# Designing a nanobody against a UPF0033 domain

The target is a UPF0033 domain-containing protein from Candidatus Bathyarchaeota archaeon.

Target sequence: MSIKFEKIGEGHFLLEILGYTCPYPTLYTVKTLSKLSSGDLLEVVTDSRPSCETIPQTVEKKGYKVLGVTQIGKALWKMTIKI

Starting nanobody, numbered sequentially like the target: QVQLQESGGGLVQAGGSLRLSCAASGTTDGYLGDGWYRQAPGKEREFVATIFMSGRTKYADSVKGRFTISRDNAKNTVYLQMNSLKPEDTAVYYCAVEKLDPRYPGGSVYYWGQGTQVTVSS

Predicted complex (target, then binder):
């Protein structure tokens, strides 16, 4: 299990959440978004397939925009969220 | 395991300035932001300032315009520049780091330094 949050460019952040089951990836994503600024991009990487549905649904209800969800490995997904 | 060490406190006359430093050991993985808190004798610890990983800052009303928080990512160090100090600013100042942690219900935990004394004489 690991969690990594880092700046990867101006206004551009990466949150990597590996080895956690629902609801933890969604919980960490929401917590992290609350610390960012309007106009920032957050890339969320997880190996939790249920989170690929719950994260977009939850963050959009909170007013964030999901720009895409892409599978980047056999059991690895990336979501891009606009604050 | 995050270790925080404050420095830069001391005795200063009202109207003076001090710069506090807080050096963190360990990685910044999962850090959400850095902050300063203070505790005067007989009072509860209170918020002073925070700087988030995004660069956004927040200040207590009592210090706005006088205190400035900043961060040097290369040194993993956060600073608090305190200007126009008043006797009411006398307190032990603590730095804190908020870090994502799955073991806690809120999704994050705070790590605290040992504190540095700031005394402002009239």
């Amino acid at each position: 299990m690991s969690i990594k949050f880092e700046k990867i460019g101006e206004g551009h952040f990466l949150l990597e959440i590996l080895g956690y089951t629902c609801p933890y990836p969604t919980l960490y994503t929401v917590k992290t978004l609350s610390k960012l600024s309007s106009g920032d991009l957050l890339e969320v990487v997880t190996d939790s397939r249920p989170s690929c549905e719950t994260i977009p649904q939850t963050v959009e209800k909170k007013g964030y925009k999901v720009l895409g969800v892409t599978q980047i490995g056999k059991a690895l997904w990336k979501m891009t969220i606009k604050i | 395991q995050v270790q925080l060490q404050e420095s830069g406190g001391g005795l200063v006359q009202a109207g003076g300035s001090l710069r506090l430093s807080c050096a963190a050991s360990g990685t910044t993985d999962g850090y959400l932001g850095d902050g300063w808190y203070r505790q005067a004798p007989g009072k509860e610890r209170e918020f002073v300032a925070t700087i988030f990983m995004s660069g956004r800052t927040k200040y207590a009303d009592s210090v706005k315009g006088r205190f400035t928080i900043s961060r040097d990512n290369a040194k993993n160090t956060v600073y608090l520049q305190m200007n126009s100090l008043k006797p009411e600013d006398t307190a032990v100042y603590y730095c804190a780091v908020e870090k994502l942690d799955p073991r806690y219900p809120g999704g994050s935990v705070y790590y605290w330094g040992q504190g540095t004394q700031v005394t402002v004489s009239s």

All structures and binding outcomes here are computed predictions, and none has been measured.

## CDR1 and CDR2

What happens when the nanobody takes p.Leu32Gln, p.Phe52Tyr and p.Met53Gln? Leu32 rests against target Phe5, Lys31 and Lys35, Phe52 against Lys35, and Met53 against Phe5.

The trio is predicted to impair binding, so the starting design remains the running best. No reliable pose emerges. Polar groups may suit the target's phenyl ring and lysine stems poorly, but no single mutation can be blamed.

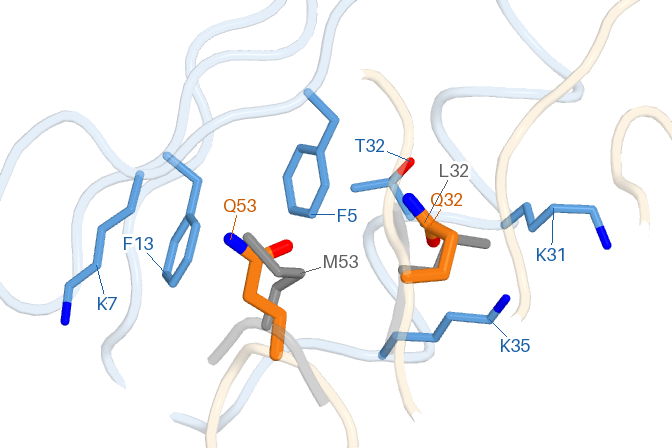
Mutations p.Leu32Gln and p.Met53Gln near target Phe5, Lys31 and Lys35, with old side chains gray, new ones orange and target residues blue. Dashes in these pictures mark polar contacts in a single prediction; some don't hold up in repeat predictions, and the text doesn't count them.

How do p.Tyr31Leu, p.Met53Val and p.Ser54Gly fare? Tyr31 grazes target Phe5, Met53 packs on it, and Ser54 touches target Leu36 and hydrogen-bonds to Ser37.

They bring a predicted gain, and all three enter the running best. Leu31 still only grazes Phe5, while Val53 reaches both Phe5 and Lys35. Gly54's backbone bonds to the Lys35 backbone and to Ser37. Smaller residues may let CDR2 settle closer, though the credit cannot be divided.

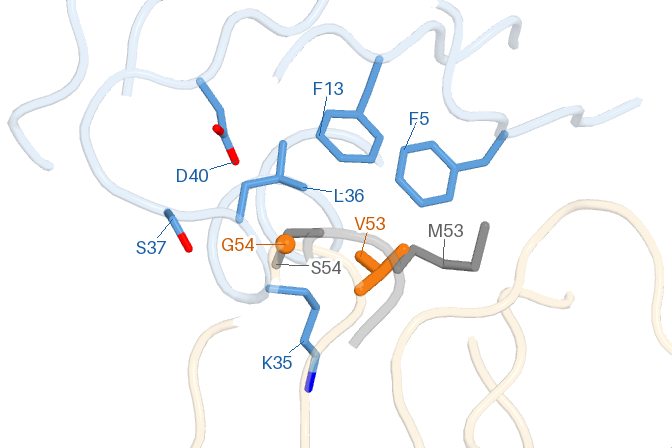
Mutations p.Ser54Gly and p.Met53Val beside target Phe5, Lys35, Leu36 and Ser37.

## CDR3 and its neighboring loops

What does p.Leu100Lys do to a position that lightly touches target Ile3, Phe5, Leu15, Lys31 and Thr32?

It gives a large predicted loss, and Leu100 stays. The complex cannot be modelled confidently. A positive charge is probably unwelcome in a mostly hydrophobic patch that already borders a lysine.

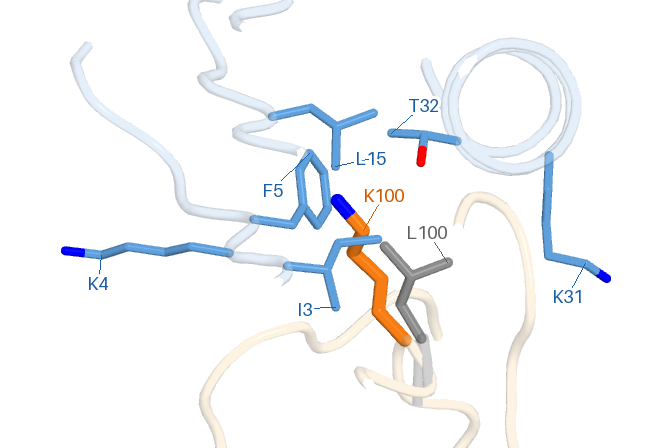
Mutation p.Leu100Lys laid onto the earlier pose, near target Ile3, Phe5, Leu15 and Lys31.

What comes of p.Asp29Leu, p.Pro102Ala and p.Gly106Asp? Asp29 brushes target Lys4 and Phe5, Pro102 packs on Ile3, Tyr20 and Tyr28, and Gly106's backbone bonds to Lys31.

The set is predicted to impair binding greatly and is dropped. With no dependable pose, the cause is uncertain, though replacing a rigid proline and a flexible glycine could reshape CDR3.

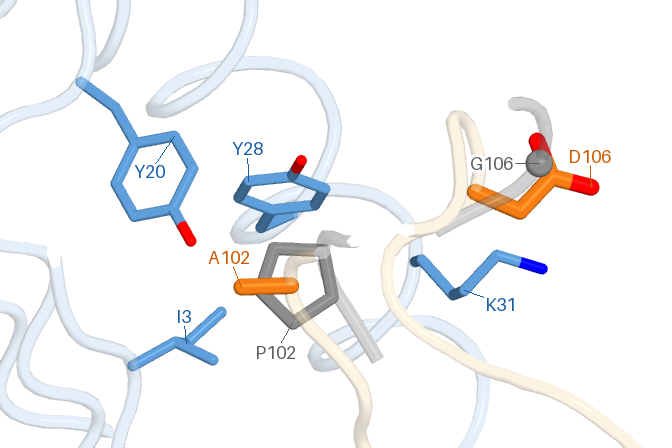
Mutations p.Pro102Ala and p.Gly106Asp laid onto the earlier pose, with target Ile3, Tyr20, Tyr28 and Lys31.

How does p.Ser108Arg fare, given that Ser108 packs against target Lys31 and hydrogen-bonds to it?

The result is a predicted loss, so serine remains. The pose is uncertain, but arginine would plausibly crowd and repel that lysine.

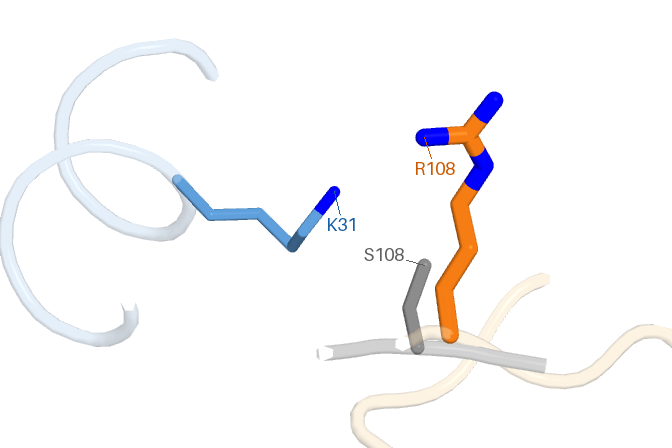
Mutation p.Ser108Arg beside target Lys31.

What about p.Val53Thr, p.Leu100Val and p.Ser108Phe? Val53 lies on target Phe5 and Lys35, Leu100 skims the patch around Ile3, and Ser108 bonds to Lys31.

A large predicted loss follows, and none is kept. No trustworthy pose separates the possible causes: added polarity at 53, shorter reach at 100, or bulk replacing a hydroxyl at 108.

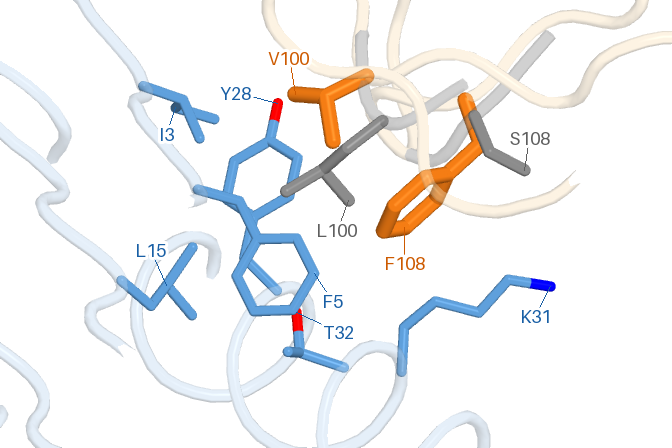
Mutations p.Leu100Val and p.Ser108Phe near target Ile3, Phe5, Leu15 and Lys31.

What is the effect of p.Tyr104Ile, where the tyrosine has no steady contact with the target?

It is predicted to improve binding greatly and joins the running best. The backbones of Ile104 and Asp101 now bond to target Tyr28, Pro102 trades packing on Tyr20 for a backbone hydrogen bond, and Asp29 bonds to the target Phe5 backbone. Gly106 and Ser108 lose their hydrogen bonds to Lys31. Since the isoleucine side chain makes no evident contact, it probably acts through the loop's shape.

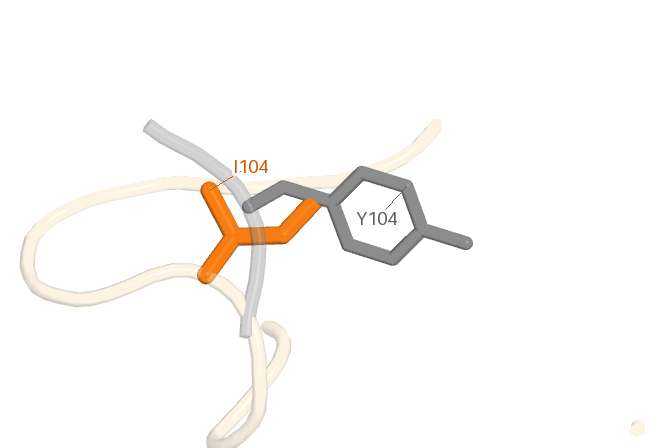
Mutation p.Tyr104Ile, with no target residue close enough to be drawn.

## The CDR2 edge and the CDR3 turn

What follows from p.Arg56Tyr, which replaces an arginine bonded to the backbone of target Ser34?

The predicted loss is large, and Arg56 is retained. The nanobody adopts a different pose, with Tyr56 against target Phe5, Lys7 and Phe13 and bonded backbone to backbone with Phe5. Arginine may help hold the original orientation.

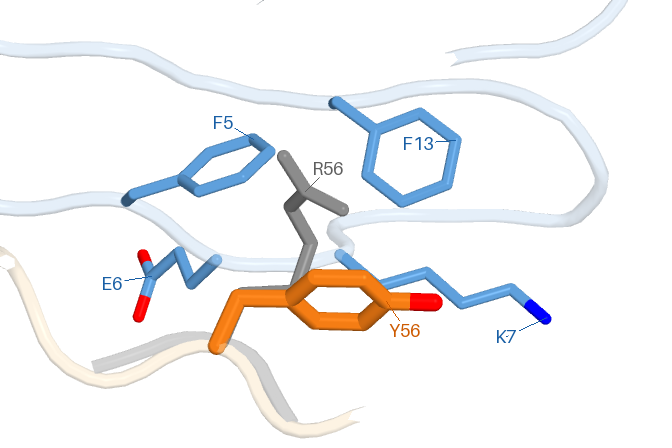
Mutation p.Arg56Tyr near target Phe5, Lys7 and Phe13, with the old binder laid onto the new pose.

How does p.Asp101Pro turn out, when Asp101 bonds to target Tyr28 through its backbone?

It is predicted to impair binding severely and is discarded. No convincing pose forms. Proline lacks a backbone NH and restricts the chain, so it may disrupt the turn that meets Tyr28.

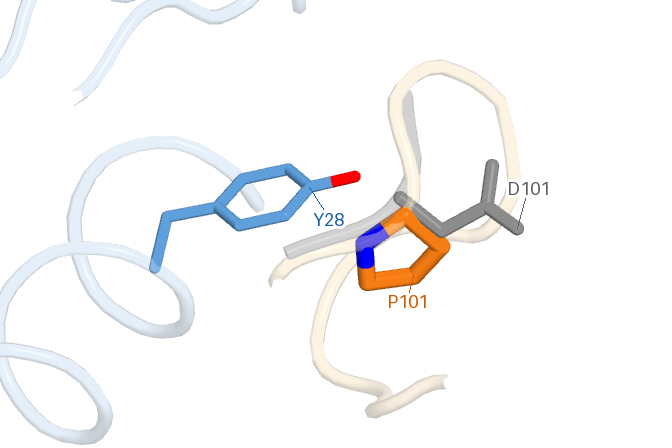
Mutation p.Asp101Pro beside target Tyr28.

And p.Gly106Tyr, at another backbone hydrogen bond to target Tyr28?

Here the outcome is a large predicted loss, leaving glycine in place. Tyr106 packs on target Leu27 and Lys31, but the Tyr28 bond disappears, as do Leu100's contact with Ile3 and Ser108's with Lys31. The ring seems to displace the loop, costing more than it adds.

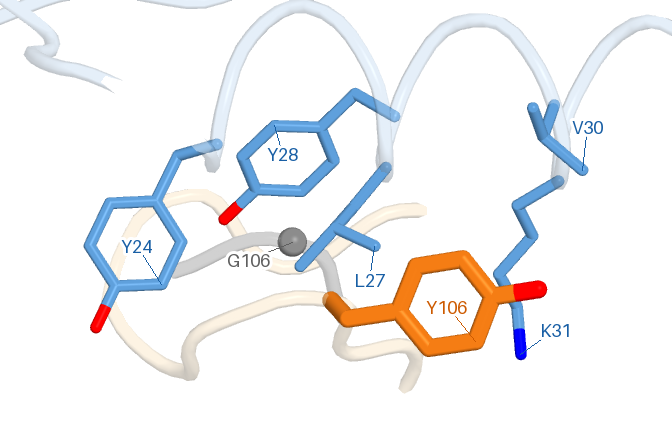
Mutation p.Gly106Tyr among target Tyr24, Leu27, Tyr28 and Lys31.

## Around the target's N-terminal strand

What do p.Gly30Pro, p.Val53Ile and p.Gly107Phe do together? Gly30 pairs backbones with target Phe5, Val53 packs on Phe5 and Lys35, and Gly107 brushes Tyr28 and Lys31.

They are predicted to impair binding greatly, and the running best stands. Pro30 packs on target Ile3, Lys4 and Phe5 and gains a backbone bond to Tyr28, Ile53 keeps valine's partners, Phe107 reaches Leu27, and Gly106 regains its Lys31 bond. However, Asp29, position 30 and Leu100 lose their earlier links to Phe5, and Asp101 loses Tyr28. The added packing apparently cannot replace them.

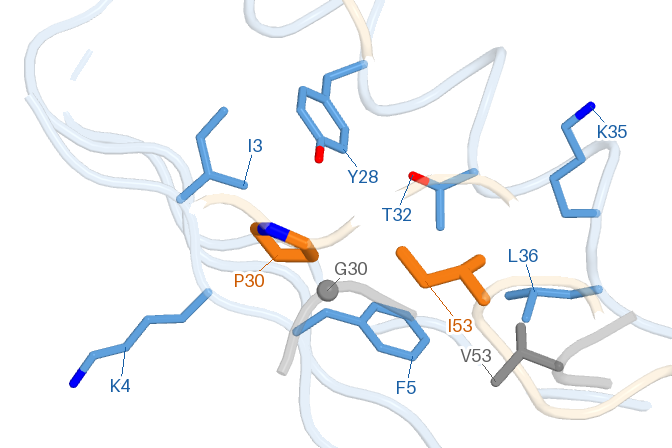
Mutations p.Val53Ile and p.Gly30Pro near target Ile3, Lys4, Phe5 and Lys35.

What does p.Gly30Asn do on its own at that backbone pairing with target Phe5?

It yields a predicted gain and is carried forward. Asn30 keeps the pairing, packs on target Ile3 and adds side-chain hydrogen bonds to the backbones of Ile3 and Phe5, although Asp29's bond to Phe5 goes. An amide can both donate and accept hydrogen bonds, which likely suits an exposed strand edge.

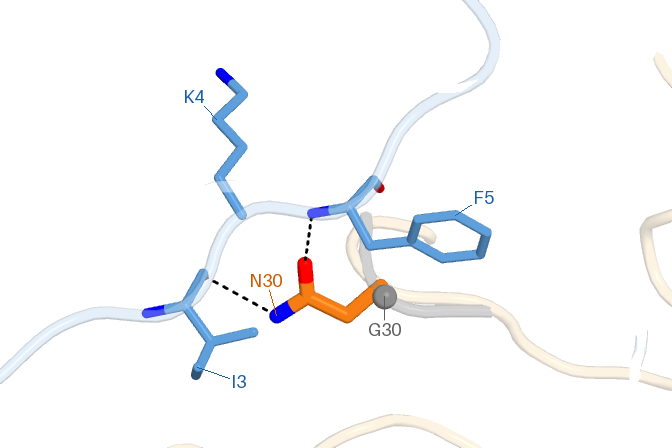
Mutation p.Gly30Asn along target Ile3, Lys4 and Phe5.

How does p.Leu100Met fare, now that Leu100 packs on target Ile3, Phe5, Tyr28 and Lys31?

Methionine is predicted to impair binding, so leucine stays. Met100 reaches Leu15 but gives up Lys31 while keeping the other partners. Leucine's branched shape may fit better than a flexible chain.

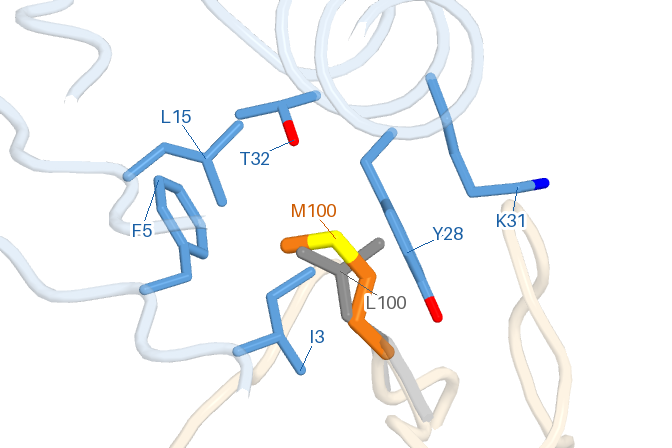
Mutation p.Leu100Met among target Ile3, Phe5, Leu15, Tyr28 and Lys31.

What happens with p.Asn30Phe, where asparagine bonds to the backbones of target Ile3 and Phe5?

A large predicted loss keeps Asn30 in the running best. Phe30 packs on Ile3 and Lys4 without those bonds. Pro102 gains a backbone bond to target Tyr28, but Leu100 loses Ile3 and Tyr28. The strand edge seems to reward hydrogen bonding over bulk.

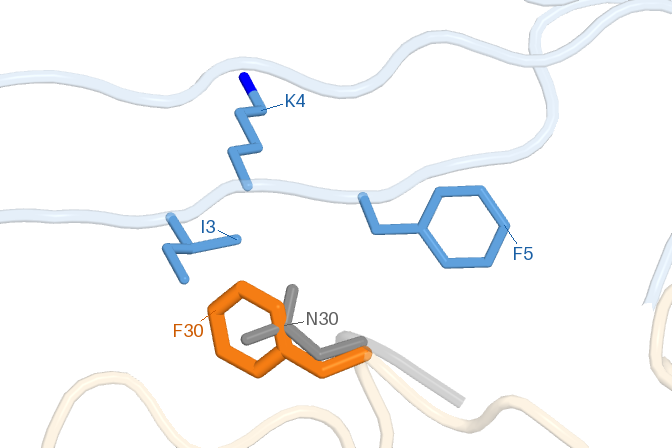
Mutation p.Asn30Phe along target Ile3, Lys4 and Phe5.

What results from p.Leu100Arg, p.Asp101Ser and p.Pro105Leu? Leu100 sits in the hydrophobic patch, Asp101's backbone bonds to target Tyr28, and Pro105 rests on Tyr24.

The combination is predicted to impair binding greatly and is set aside. Its pose is unresolved. A poorly placed charge at 100 would echo the lysine result, but the other mutations may contribute.

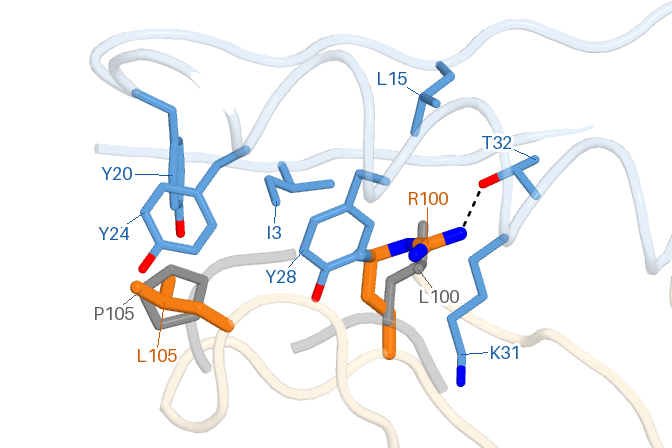
Mutations p.Leu100Arg and p.Pro105Leu near target Ile3, Tyr24, Tyr28 and Lys31.

What of p.Asn30Gly, p.Leu31Trp and p.Pro102Ile? Asn30 bonds to the target strand, Leu31 grazes Phe5, and Pro102 packs on Ile3 and bonds to Tyr20.

They produce a large predicted loss, and none is adopted. Gly30 keeps only the backbone pairing, Trp31 still only grazes Phe5, and Ile102 keeps Ile3 but bonds to Tyr28 instead. Leu100 loses target Ile3 and Tyr28, and Ser108 loses Lys31. Undoing the asparagine gain probably explains part of this.

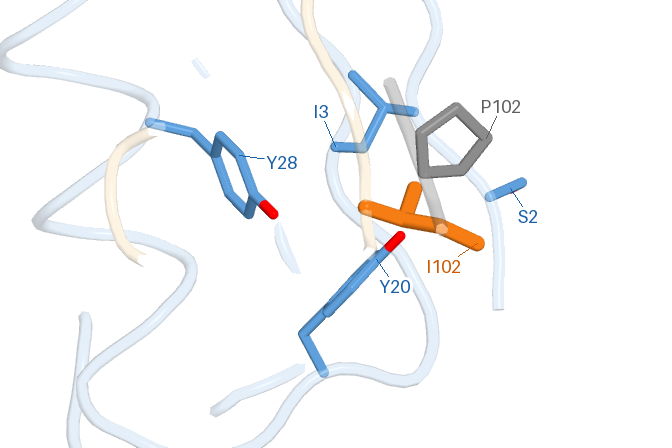
Mutation p.Pro102Ile near target Ile3, Tyr20 and Tyr28.

## CDR2 at target Lys35

What does p.Phe52Tyr do alone, where the phenyl ring lies against target Lys35?

Predicted binding is essentially unchanged, and Phe52 stays. Tyr52 packs the same way, suggesting that the hydroxyl adds little and that the glutamines mattered more in the first design.

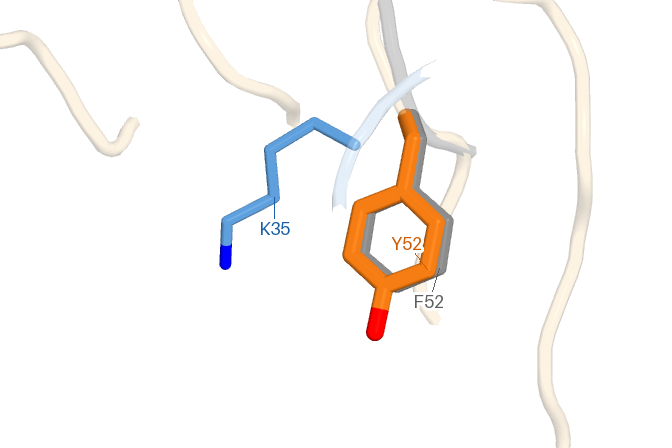
Mutation p.Phe52Tyr against target Lys35.

## What this target wants

The best design carries p.Gly30Asn, p.Tyr31Leu, p.Met53Val, p.Ser54Gly and p.Tyr104Ile, for a large predicted gain over the start and a confidently modelled interface.

Its sequence: QVQLQESGGGLVQAGGSLRLSCAASGTTDNLLGDGWYRQAPGKEREFVATIFVGGRTKYADSVKGRFTISRDNAKNTVYLQMNSLKPEDTAVYYCAVEKLDPRIPGGSVYYWGQGTQVTVSS

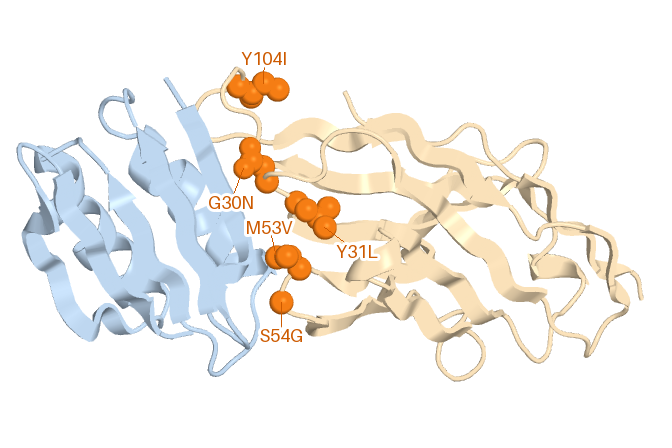
The final complex, with the target pale blue, the nanobody pale orange and side chains that differ from the start as orange spheres.

The predictions favor asparagine at nanobody position 30 to bond with the target's strand edge, and leucine at 100 against target Ile3, Phe5, Tyr28 and Lys31. Nonpolar Leu32 and Val53 cover target Phe5, and either phenylalanine or tyrosine at 52 suits Lys35. Gly54 and Arg56 bond around target Ser34 to Ser37. Glu98, never mutated, forms salt bridges with target Lys31 and Lys35.

In CDR3, the predictions favor isoleucine at 104 and keeping Asp101, Pro102, Pro105 and Gly106, a turn that meets target Tyr20, Tyr24 and Tyr28 largely through backbone hydrogen bonds. They disfavor positive charge at 100 or 108, proline at 101, and aromatic bulk at 30, 56 or 106, even where it adds new packing.